# Reading a nanobody interface on proteasome assembly chaperone 3

The target is proteasome assembly chaperone 3 from a gastropod: MAASVDDTRSKFPVSTNQVAYEVNGIPSEIVVSQFTDKLFIVVTQYKKIGTVLQINKEVILDEMQQASTVYNIKVLLGKDEPLTHVIAKNLTSEINTNKQIILTVALKDSSPQTVKILKSLIKDCVC

The starting nanobody (VHH) is: QVQLQESGGGLVQAGGSLRLSCAASGSVSFFFLMGWYRQAPGKQRELVAAIRPSGRTKYANSVKGRFTISRDNAANTVYLQMNSLKPEDTAVYYCNVEALGDYDDSEDYWGQGTQVTVSS

Here is the predicted structure of the unmutated complex.
Amino acid sequence: MAASVDDTRSKFPVSTNQVAYEVNGIPSEIVVSQFTDKLFIVVTQYKKIGTVLQINKEVILDEMQQASTVYNIKVLLGKDEPLTHVIAKNLTSEINTNKQIILTVALKDSSPQTVKILKSLIKDCVC
Amino acid sequence: QVQLQESGGGLVQAGGSLRLSCAASGSVSFFFLMGWYRQAPGKQRELVAAIRPSGRTKYANSVKGRFTISRDNAANTVYLQMNSLKPEDTAVYYCNVEALGDYDDSEDYWGQGTQVTVSS
Repeated sequence: MAASVDDTRSKFPVSTNQVAYEVNGIPSEIVVSQFTDKLFIVVTQYKKIGTVLQINKEVILDEMQQASTVYNIKVLLGKDEPLTHVIAKNLTSEINTNKQIILTVALKDSSPQTVKILKSLIKDCVC
Repeated sequence: QVQLQESGGGLVQAGGSLRLSCAASGSVSFFFLMGWYRQAPGKQRELVAAIRPSGRTKYANSVKGRFTISRDNAANTVYLQMNSLKPEDTAVYYCNVEALGDYDDSEDYWGQGTQVTVSS
């Protein structure tokens, strides 16, 4: 085994990116911390954590050999309602990652327009 | 729909500094990519620098280390600090912003242009 390669190091860099932006009149904050095995995302309009979700994406082929993405979403803390899953899926839909996502969401405004803007800001912080 | 107010150009001696500003306003509430392009006489317009809402930047190789782009998300304003100016930086500088539309469309908007002249 080549001891000089970076894959033998026990430390993994953490990158953290953040943005503050007023979305439809509401101060909004996004923080993304990237770990080797996880992507930690905070989206808040309340200056608090809110609902905590665990999201795993899996690409599968259907019987017609077409690829699709399956979202395994677990609410770890907070209300577990169908809308919670819809918002979480939409906010993370443009992130191309094989890492487990830990998402925290605290929104005053969950309108489609606001979610669309927040999705773009999350992608900005990931890429 | 989107109005761009540019300022900050002018005449400066080589080695000097200028700071460009561009404030975006209008009916659109979200400006993703903001930046500056420049065009010298007889040349194609080229990217100088661009900045995303997170503060991530891209620079042309010719300006790295001399120019700094920044933005104020609350004011929807982008700035270009130009230091160590050279005669080859002489150009019309155009503000460019990408605004996110209502129907997943993004649209680019351009300023009127600001002359920067660097004398030797």

The site combines a target strand, Asn17 to Glu22, with a helix presenting Gln113, Lys116, Ile117, Ser120, Leu121 and Asp124. Nearby are Asn24 and the chain's last residue, Cys127. The binder's CDR1 covers the hydrophobic middle, CDR2 meets the Asp124 end of the helix, and CDR3 meets the Lys116 end.

Numbering is sequential along each chain and follows no antibody scheme. All structures and outcomes here are computed predictions, with no experimental testing. Each variant is compared with the template, meaning the best design so far.

## The hydrophobic middle and the Lys116 end

The first variant combines F30L and D102N. In the binder, Phe30 of CDR1 rests against target Tyr21, Ile117, Ser120 and Leu121, while Asp102 of CDR3 only grazes target Gln113 and Lys116. If the binder undergoes both substitutions, the complex is predicted to form more readily, and this becomes the template.

Leu30 keeps the hydrophobic partners but lets go of Ser120, and Asn102 settles against Gln113, although binder Leu100 and Gly101 lose contact with Lys116. Leucine may fit the patch more comfortably, or the neutral amide may suit Gln113 better; their effects cannot be separated.

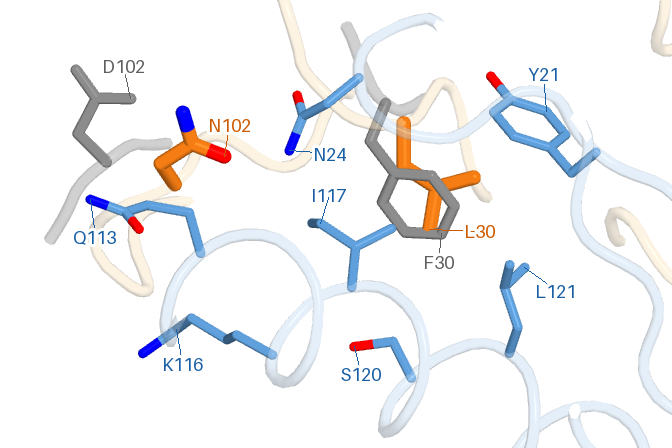
F30L and D102N, with old side chains in gray, new ones in orange, and target residues including Tyr21, Gln113, Ile117 and Leu121 in blue. Only one of the repeated predictions is pictured each time, with dashes for its possible hydrogen bonds; some don't hold up in repeat predictions, and the text doesn't count them.

D104Q replaces a CDR3 aspartate that lies against target Lys116 and forms a salt bridge with it. This substitution strengthens predicted binding and is carried forward.

Gln104 hydrogen-bonds to Lys116 through its backbone, as binder Gly101 and Asn102 now do, and Leu100 gains contact with target Ile117. A loop that surrounds the lysine with backbone groups seems to be worth more than the salt bridge.

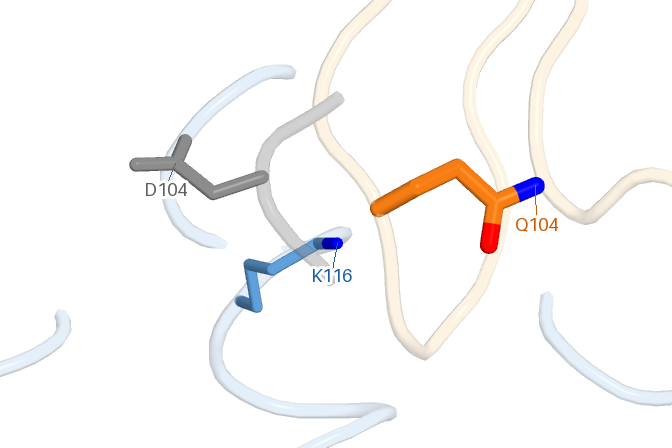
D104Q beside target Lys116.

L30F and N102D restore the starting residues while keeping Gln104. Binder Leu30 touches target Tyr21, Ile117 and Leu121; Asn102 contacts Gln113 and hydrogen-bonds to Asn24 and, by its backbone, Lys116. Introduce the pair and what you get is a large decline in predicted binding, so the template stands.

Phe30 regains target Ser120. Asp102 hydrogen-bonds to Gln113 but loses Asn24, and binder Ser29 and Tyr103 come away from Ile117 and Gln113, respectively. This supports Leu30 and Asn102 as a pair, perhaps because they also help their neighbors sit well.

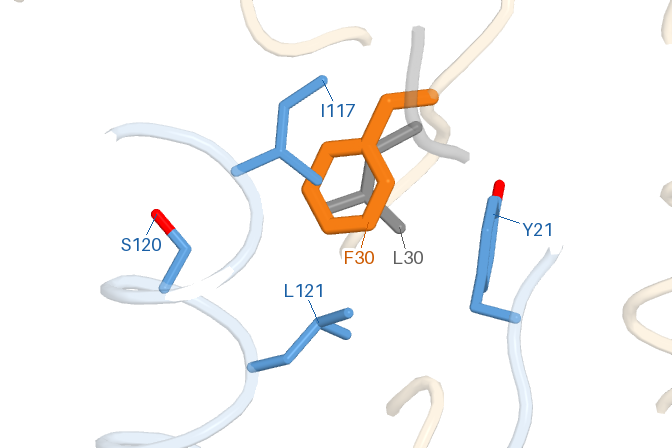
L30F among target Tyr21, Ile117, Ser120 and Leu121.

S29F changes a CDR1 serine that hydrogen-bonds to target Asn24 and touches Ile117. The calculations indicate that it strongly disfavors complex formation, and it is dropped.

Phe29 contacts both residues, but its ring cannot supply the hydrogen bond. CDR3 also loses bonds, from Asn102 to Asn24 and from Gly101 and Gln104 to Lys116. Bulk here probably crowds the neighboring loop.

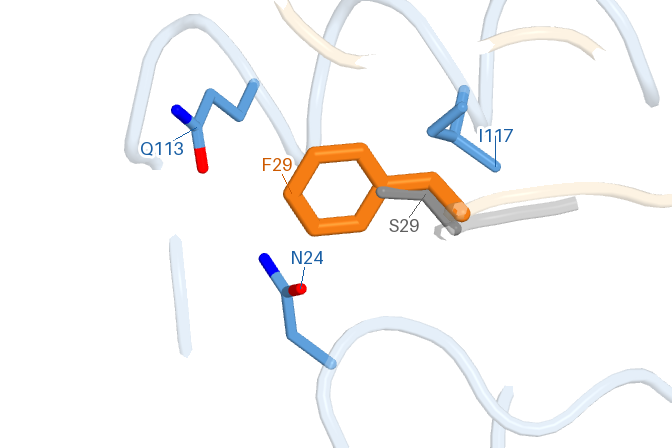
S29F with target Asn24, Gln113 and Ile117.

## Both ends of the helix

R56V replaces a CDR2 arginine that lies against target Cys127. With this substitution, the complex is expected to form much less readily, and the template keeps its arginine.

Val56 finds no lasting partner, and some CDR3 contacts with target Asn24, Gln113 and Lys116 also disappear. Valine is probably too short, and it lacks a positive charge to complement the region around Asp124 and the chain's end.

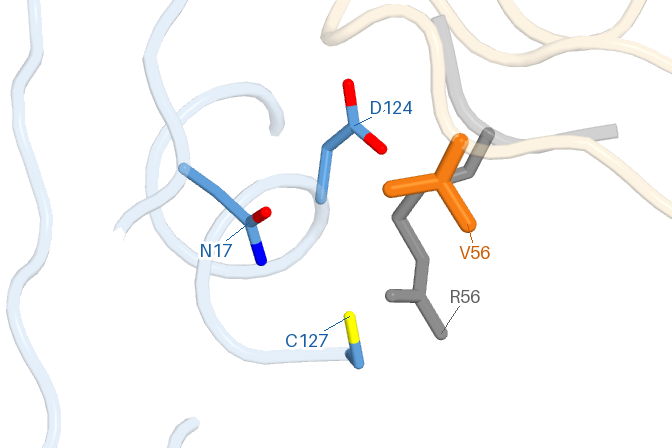
R56V with target Asn17, Asp124 and Cys127.

N102K and Y103L alter adjacent CDR3 residues. Both originals touch target Gln113, and Asn102 also hydrogen-bonds to Asn24 and Lys116. The double substitution weakens modelled binding and is not kept.

Lys102 makes no stable contact and Leu103 only brushes Lys116, while binder Leu100, Gly101 and Gln104 lose their holds on the helix. A positive charge near Lys116 could push the loop away, though removing the aromatic ring may matter too.

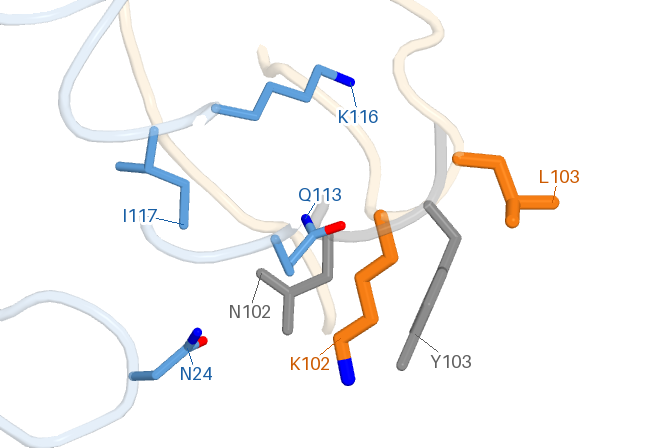
N102K and Y103L with target Asn24, Gln113, Lys116 and Ile117.

S54D comes with G101A. Ser54 in CDR2 hydrogen-bonds to target Asp124 through both side chain and backbone, and the backbone of Gly101 in CDR3 bonds to target Lys116. Make these changes and you get a steep decline in predicted binding, leaving the template as it is.

The variant cannot be placed reliably on the target, so its contacts are unknown. Repulsion between the new aspartate and Asp124 is a plausible cause, and alanine might also restrict the shape of CDR3.

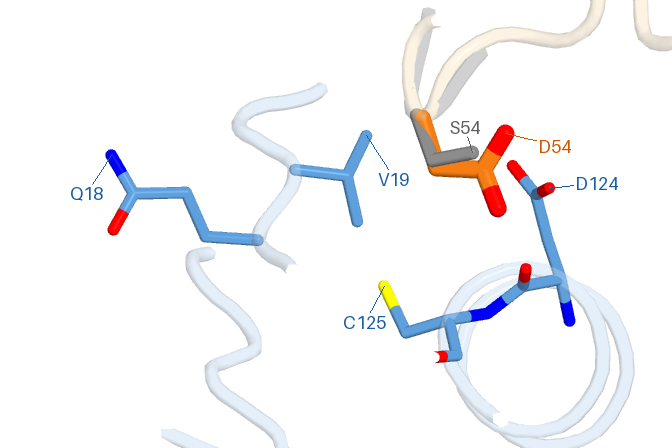
S54D, laid onto the template's pose, with target Gln18, Val19, Asp124 and Cys125.

## The CDR1 aromatics

F31W enlarges a binder residue whose contact is a backbone hydrogen bond to target Tyr21. According to the calculations, it disfavors complex formation, so Phe31 stays.

Trp31 keeps that bond, but framework Asn76 loses its own bond to Tyr21, and Leu100 and Gly101 lose their helix contacts. The larger ring apparently disturbs its surroundings without adding anything at the interface.

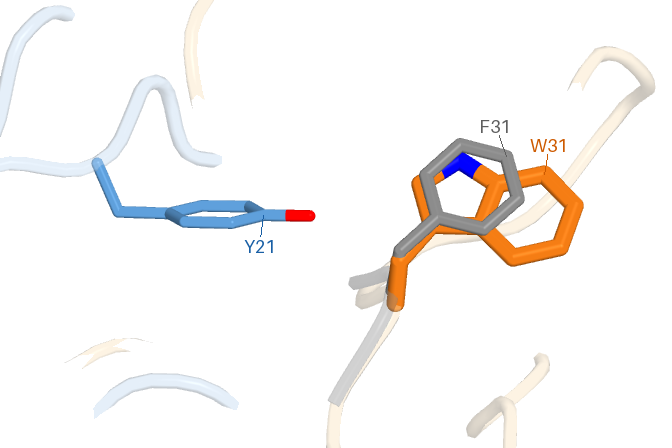
F31W beside target Tyr21.

F32Q puts an amide in place of the binder ring that rests on target Asp124. If the binder takes this substitution, the complex is predicted to form less readily, and the template is unchanged.

Gln32 hydrogen-bonds to target Ser120, and binder Leu100 picks up Lys116, but position 32 no longer touches Asp124. A new hydrogen bond has to compete with water, and here it probably fails to repay the lost ring packing.

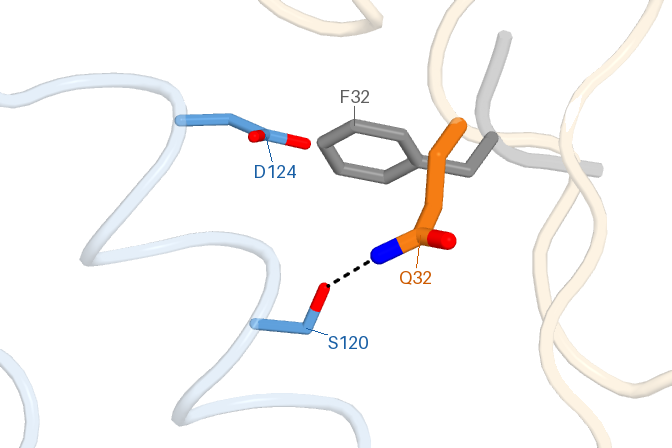
F32Q with target Ser120 and Asp124.

## The chain's end and the helix face

L33R and R56K are made together. Leu33 in CDR1 has no persistent target contact, while Arg56 in CDR2 leans on target Cys127. The pair strengthens predicted binding, and both enter the template.

Lys56 keeps the Cys127 contact and hydrogen-bonds to the target backbone at Asp124, Cys125 and Cys127. Carbonyls left exposed where a helix ends are natural partners for a lysine's amino group. That makes Lys56 the likelier contributor, since Arg33 also stays off the target, but an indirect effect from Arg33 cannot be excluded.

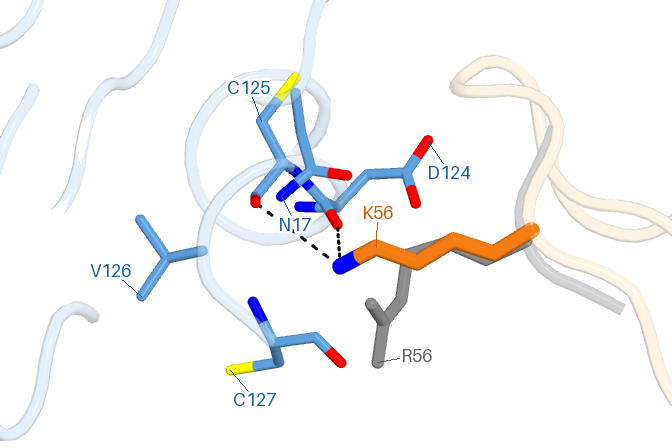
R56K with target Asn17, Asp124, Cys125, Val126 and Cys127.

F32L and G101L change the binder ring on target Asp124 and the glycine whose backbone bonds to target Lys116. Introduce them and the result is a large drop in computed binding, so neither is kept.

Leu101 preserves the backbone bond, but Leu32 has no regular partner. In CDR2, Arg52 loses a hydrogen bond to the backbone of Cys127, and Lys56 loses its bond to Asp124. Phe32 may help seat this whole corner, although G101L could share the blame.

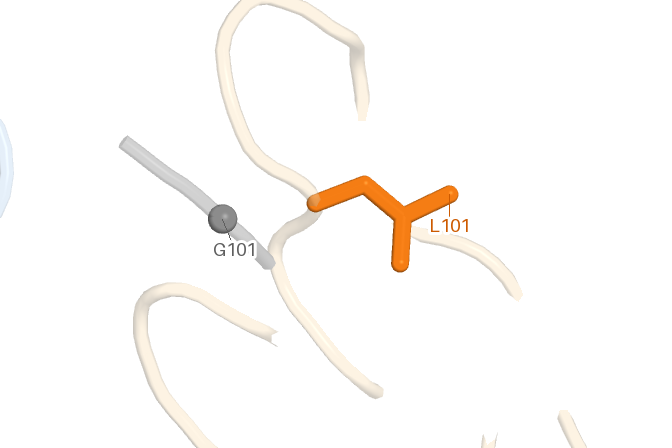
G101L, with no target residue close enough to be drawn.

S29L and N102I make two polar binder positions hydrophobic. Ser29 touches target Ile117, and Asn102 engages Asn24, Gln113 and Lys116. The calculations indicate that the pair disfavors complex formation, and it is set aside.

Leu29 reaches Gln113, Lys116 and Ile117, but Ile102 loses the asparagine's hydrogen bonds and only skims Gln113. Binder Tyr103 comes off Gln113 too. The added hydrophobic contact seems a poor trade for the polar network.

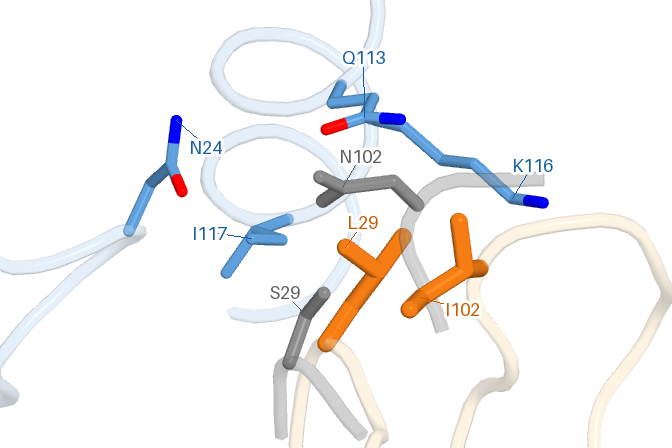
S29L and N102I with target Asn24, Gln113, Lys116 and Ile117.

F32I, on its own, replaces the binder ring lying against target Asp124. With isoleucine there, the complex is expected to form far less readily, so Phe32 remains.

Ile32 makes only glancing contact with target Ser120, and binder Arg52 and Asn102 lose their bonds to Cys127 and Asn24, respectively. Taken with the glutamine and leucine variants, this suggests that the position needs the ring's reach and flat shape, and that hydrophobicity alone is not enough.

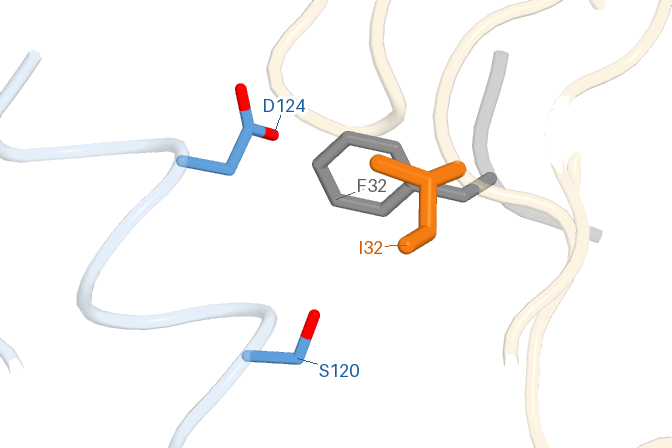
F32I with target Ser120 and Asp124.

## CDR2 and CDR3 along the helix

K56E is paired with L100Y. Binder Lys56 bonds to the target backbone at Asp124, Cys125 and Cys127, and Leu100 sits against target Ile117. Together the substitutions greatly weaken predicted binding and are discarded.

Glu56 loses those bonds and brings a negative charge close to Asp124, while Tyr100 leaves Ile117 and just grazes Ser120. Charge repulsion fits the apparent preference for a long, positive residue at 56, but the tyrosine may add to the damage.

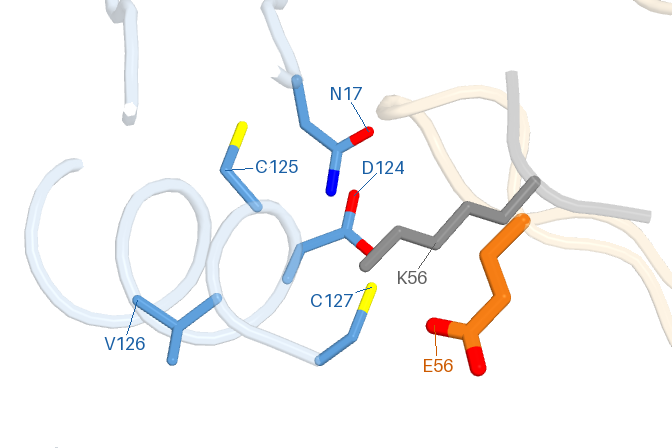
K56E with target Asn17, Asp124, Cys125, Val126 and Cys127.

F31Y and P53I involve binder Phe31, whose backbone bonds to target Tyr21, and Pro53 in CDR2, which rests on target Leu121. Introduce both and you get a sharp decline in modelled binding, so the template stands.

No dependable binding arrangement emerges, so contacts cannot explain the result. Proline may hold CDR2 in the shape that presents its neighbors to Asp124, but the added hydroxyl at 31 is not tested separately.

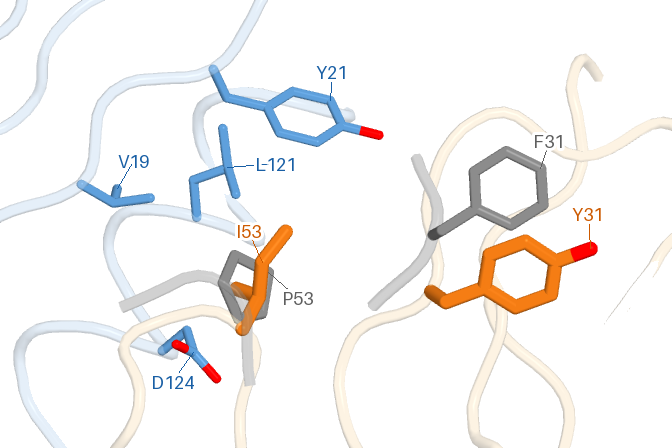
P53I and F31Y with target Val19, Tyr21, Leu121 and Asp124.

Y103F removes the hydroxyl from a CDR3 tyrosine that both touches target Gln113 and hydrogen-bonds to it. The calculations indicate that this is roughly neutral toward complex formation, and the template retains Tyr103.

Phe103 still lies against Gln113 without the hydrogen bond, and binder Leu100 slips off Ile117. The hydroxyl appears dispensable, so whatever this side chain contributes probably comes from its ring.

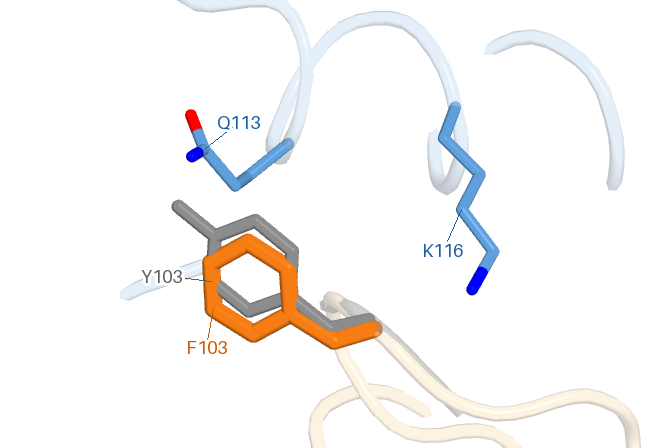
Y103F with target Gln113 and Lys116.

R52F is combined with L100I. Binder Arg52 lies along target Asp124, forms a salt bridge with it and bonds to the backbone of Cys127; Leu100 touches target Ile117. If the binder undergoes both changes, the complex is predicted to form less readily, and they are not adopted.

Ile100 maintains the Ile117 contact, whereas Phe52 hardly reaches Asp124, and binder Lys56 and Tyr103 lose bonds to Cys125 and Gln113, respectively. Losing the arginine's polar interactions is the likelier cause, though no variant isolates it.

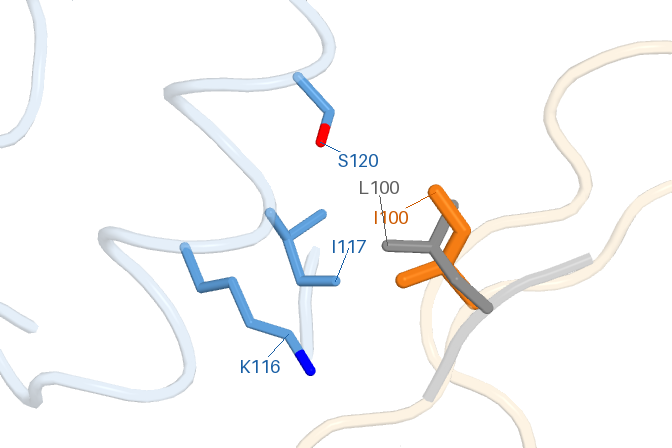
L100I with target Lys116, Ile117 and Ser120.

P53S and S54K change neighbors in CDR2: the proline on target Leu121 and the serine hydrogen-bonded to target Asp124. This pair severely weakens predicted binding and is not carried forward.

The modelled placement is too uncertain to read contacts from. Serine may loosen the turn, and lysine may be too long for position 54 despite a charge that complements Asp124. Both charges tried at 54 fare badly, which hints that small size matters, but each comes with a second substitution.

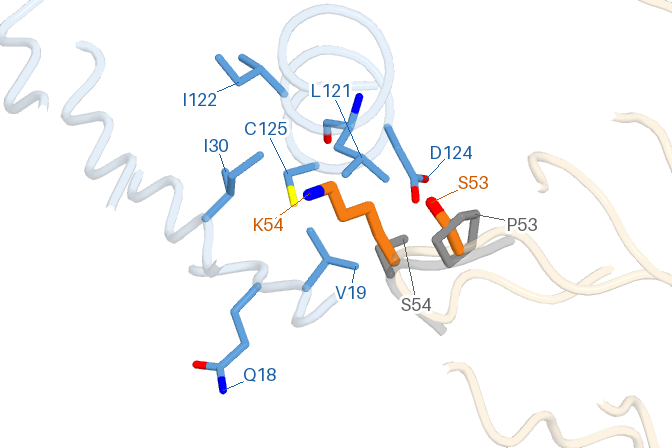
S54K and P53S, laid onto the template's pose, with target residues including Val19, Leu121, Asp124 and Cys125.

## The whole interface

The best design overall carries F30L, L33R, R56K, D102N and D104Q. It is predicted to bind far better than the starting nanobody, with a confidently modelled interface.

Its sequence is: QVQLQESGGGLVQAGGSLRLSCAASGSVSLFFRMGWYRQAPGKQRELVAAIRPSGKTKYANSVKGRFTISRDNAANTVYLQMNSLKPEDTAVYYCNVEALGNYQDSEDYWGQGTQVTVSS

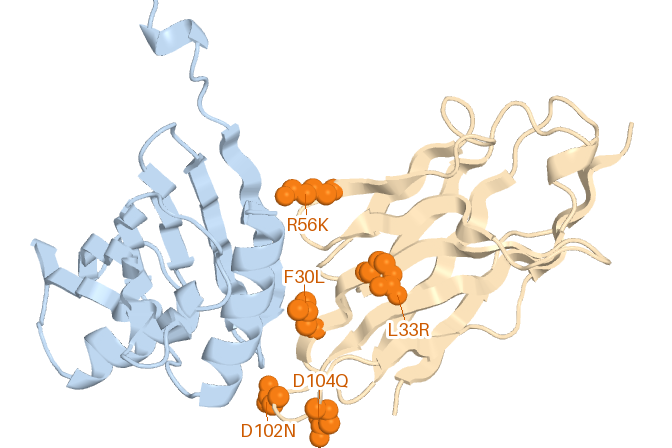
The final complex, with the target in pale blue, the binder in pale orange, and side chains that differ from the start as orange spheres.

On the target's hydrophobic middle (Tyr21, Ile117 and Leu121), the predictions favor moderately sized nonpolar binder residues: Leu30, Pro53 and Leu100, each tested only in paired substitutions. Beside them they favor a small Ser29 and phenylalanine at 31. The Phe31 backbone and framework Asn73 and Asn76 hold the target strand at Ala20 and Tyr21.

Around target Asp124 and Cys127, they favor an aromatic ring at binder position 32, a small hydrogen-bonding residue at 54, and long, positive side chains at 52 and 56. Around target Asn24, Gln113 and Lys116, they favor the neutral amides Asn102 and Gln104 in a CDR3 whose backbone, including that of Gly101, bonds to the lysine. Either tyrosine or phenylalanine serves at 103.

The predictions argue against extra bulk at binder positions 29 and 31, removing the ring at 32, and shortening 56. With less certainty, because the substitutions come in pairs, they also argue against acidic residues near target Asp124, replacing binder Arg52, Pro53 or Ser54, and a charged or hydrophobic side chain at 102.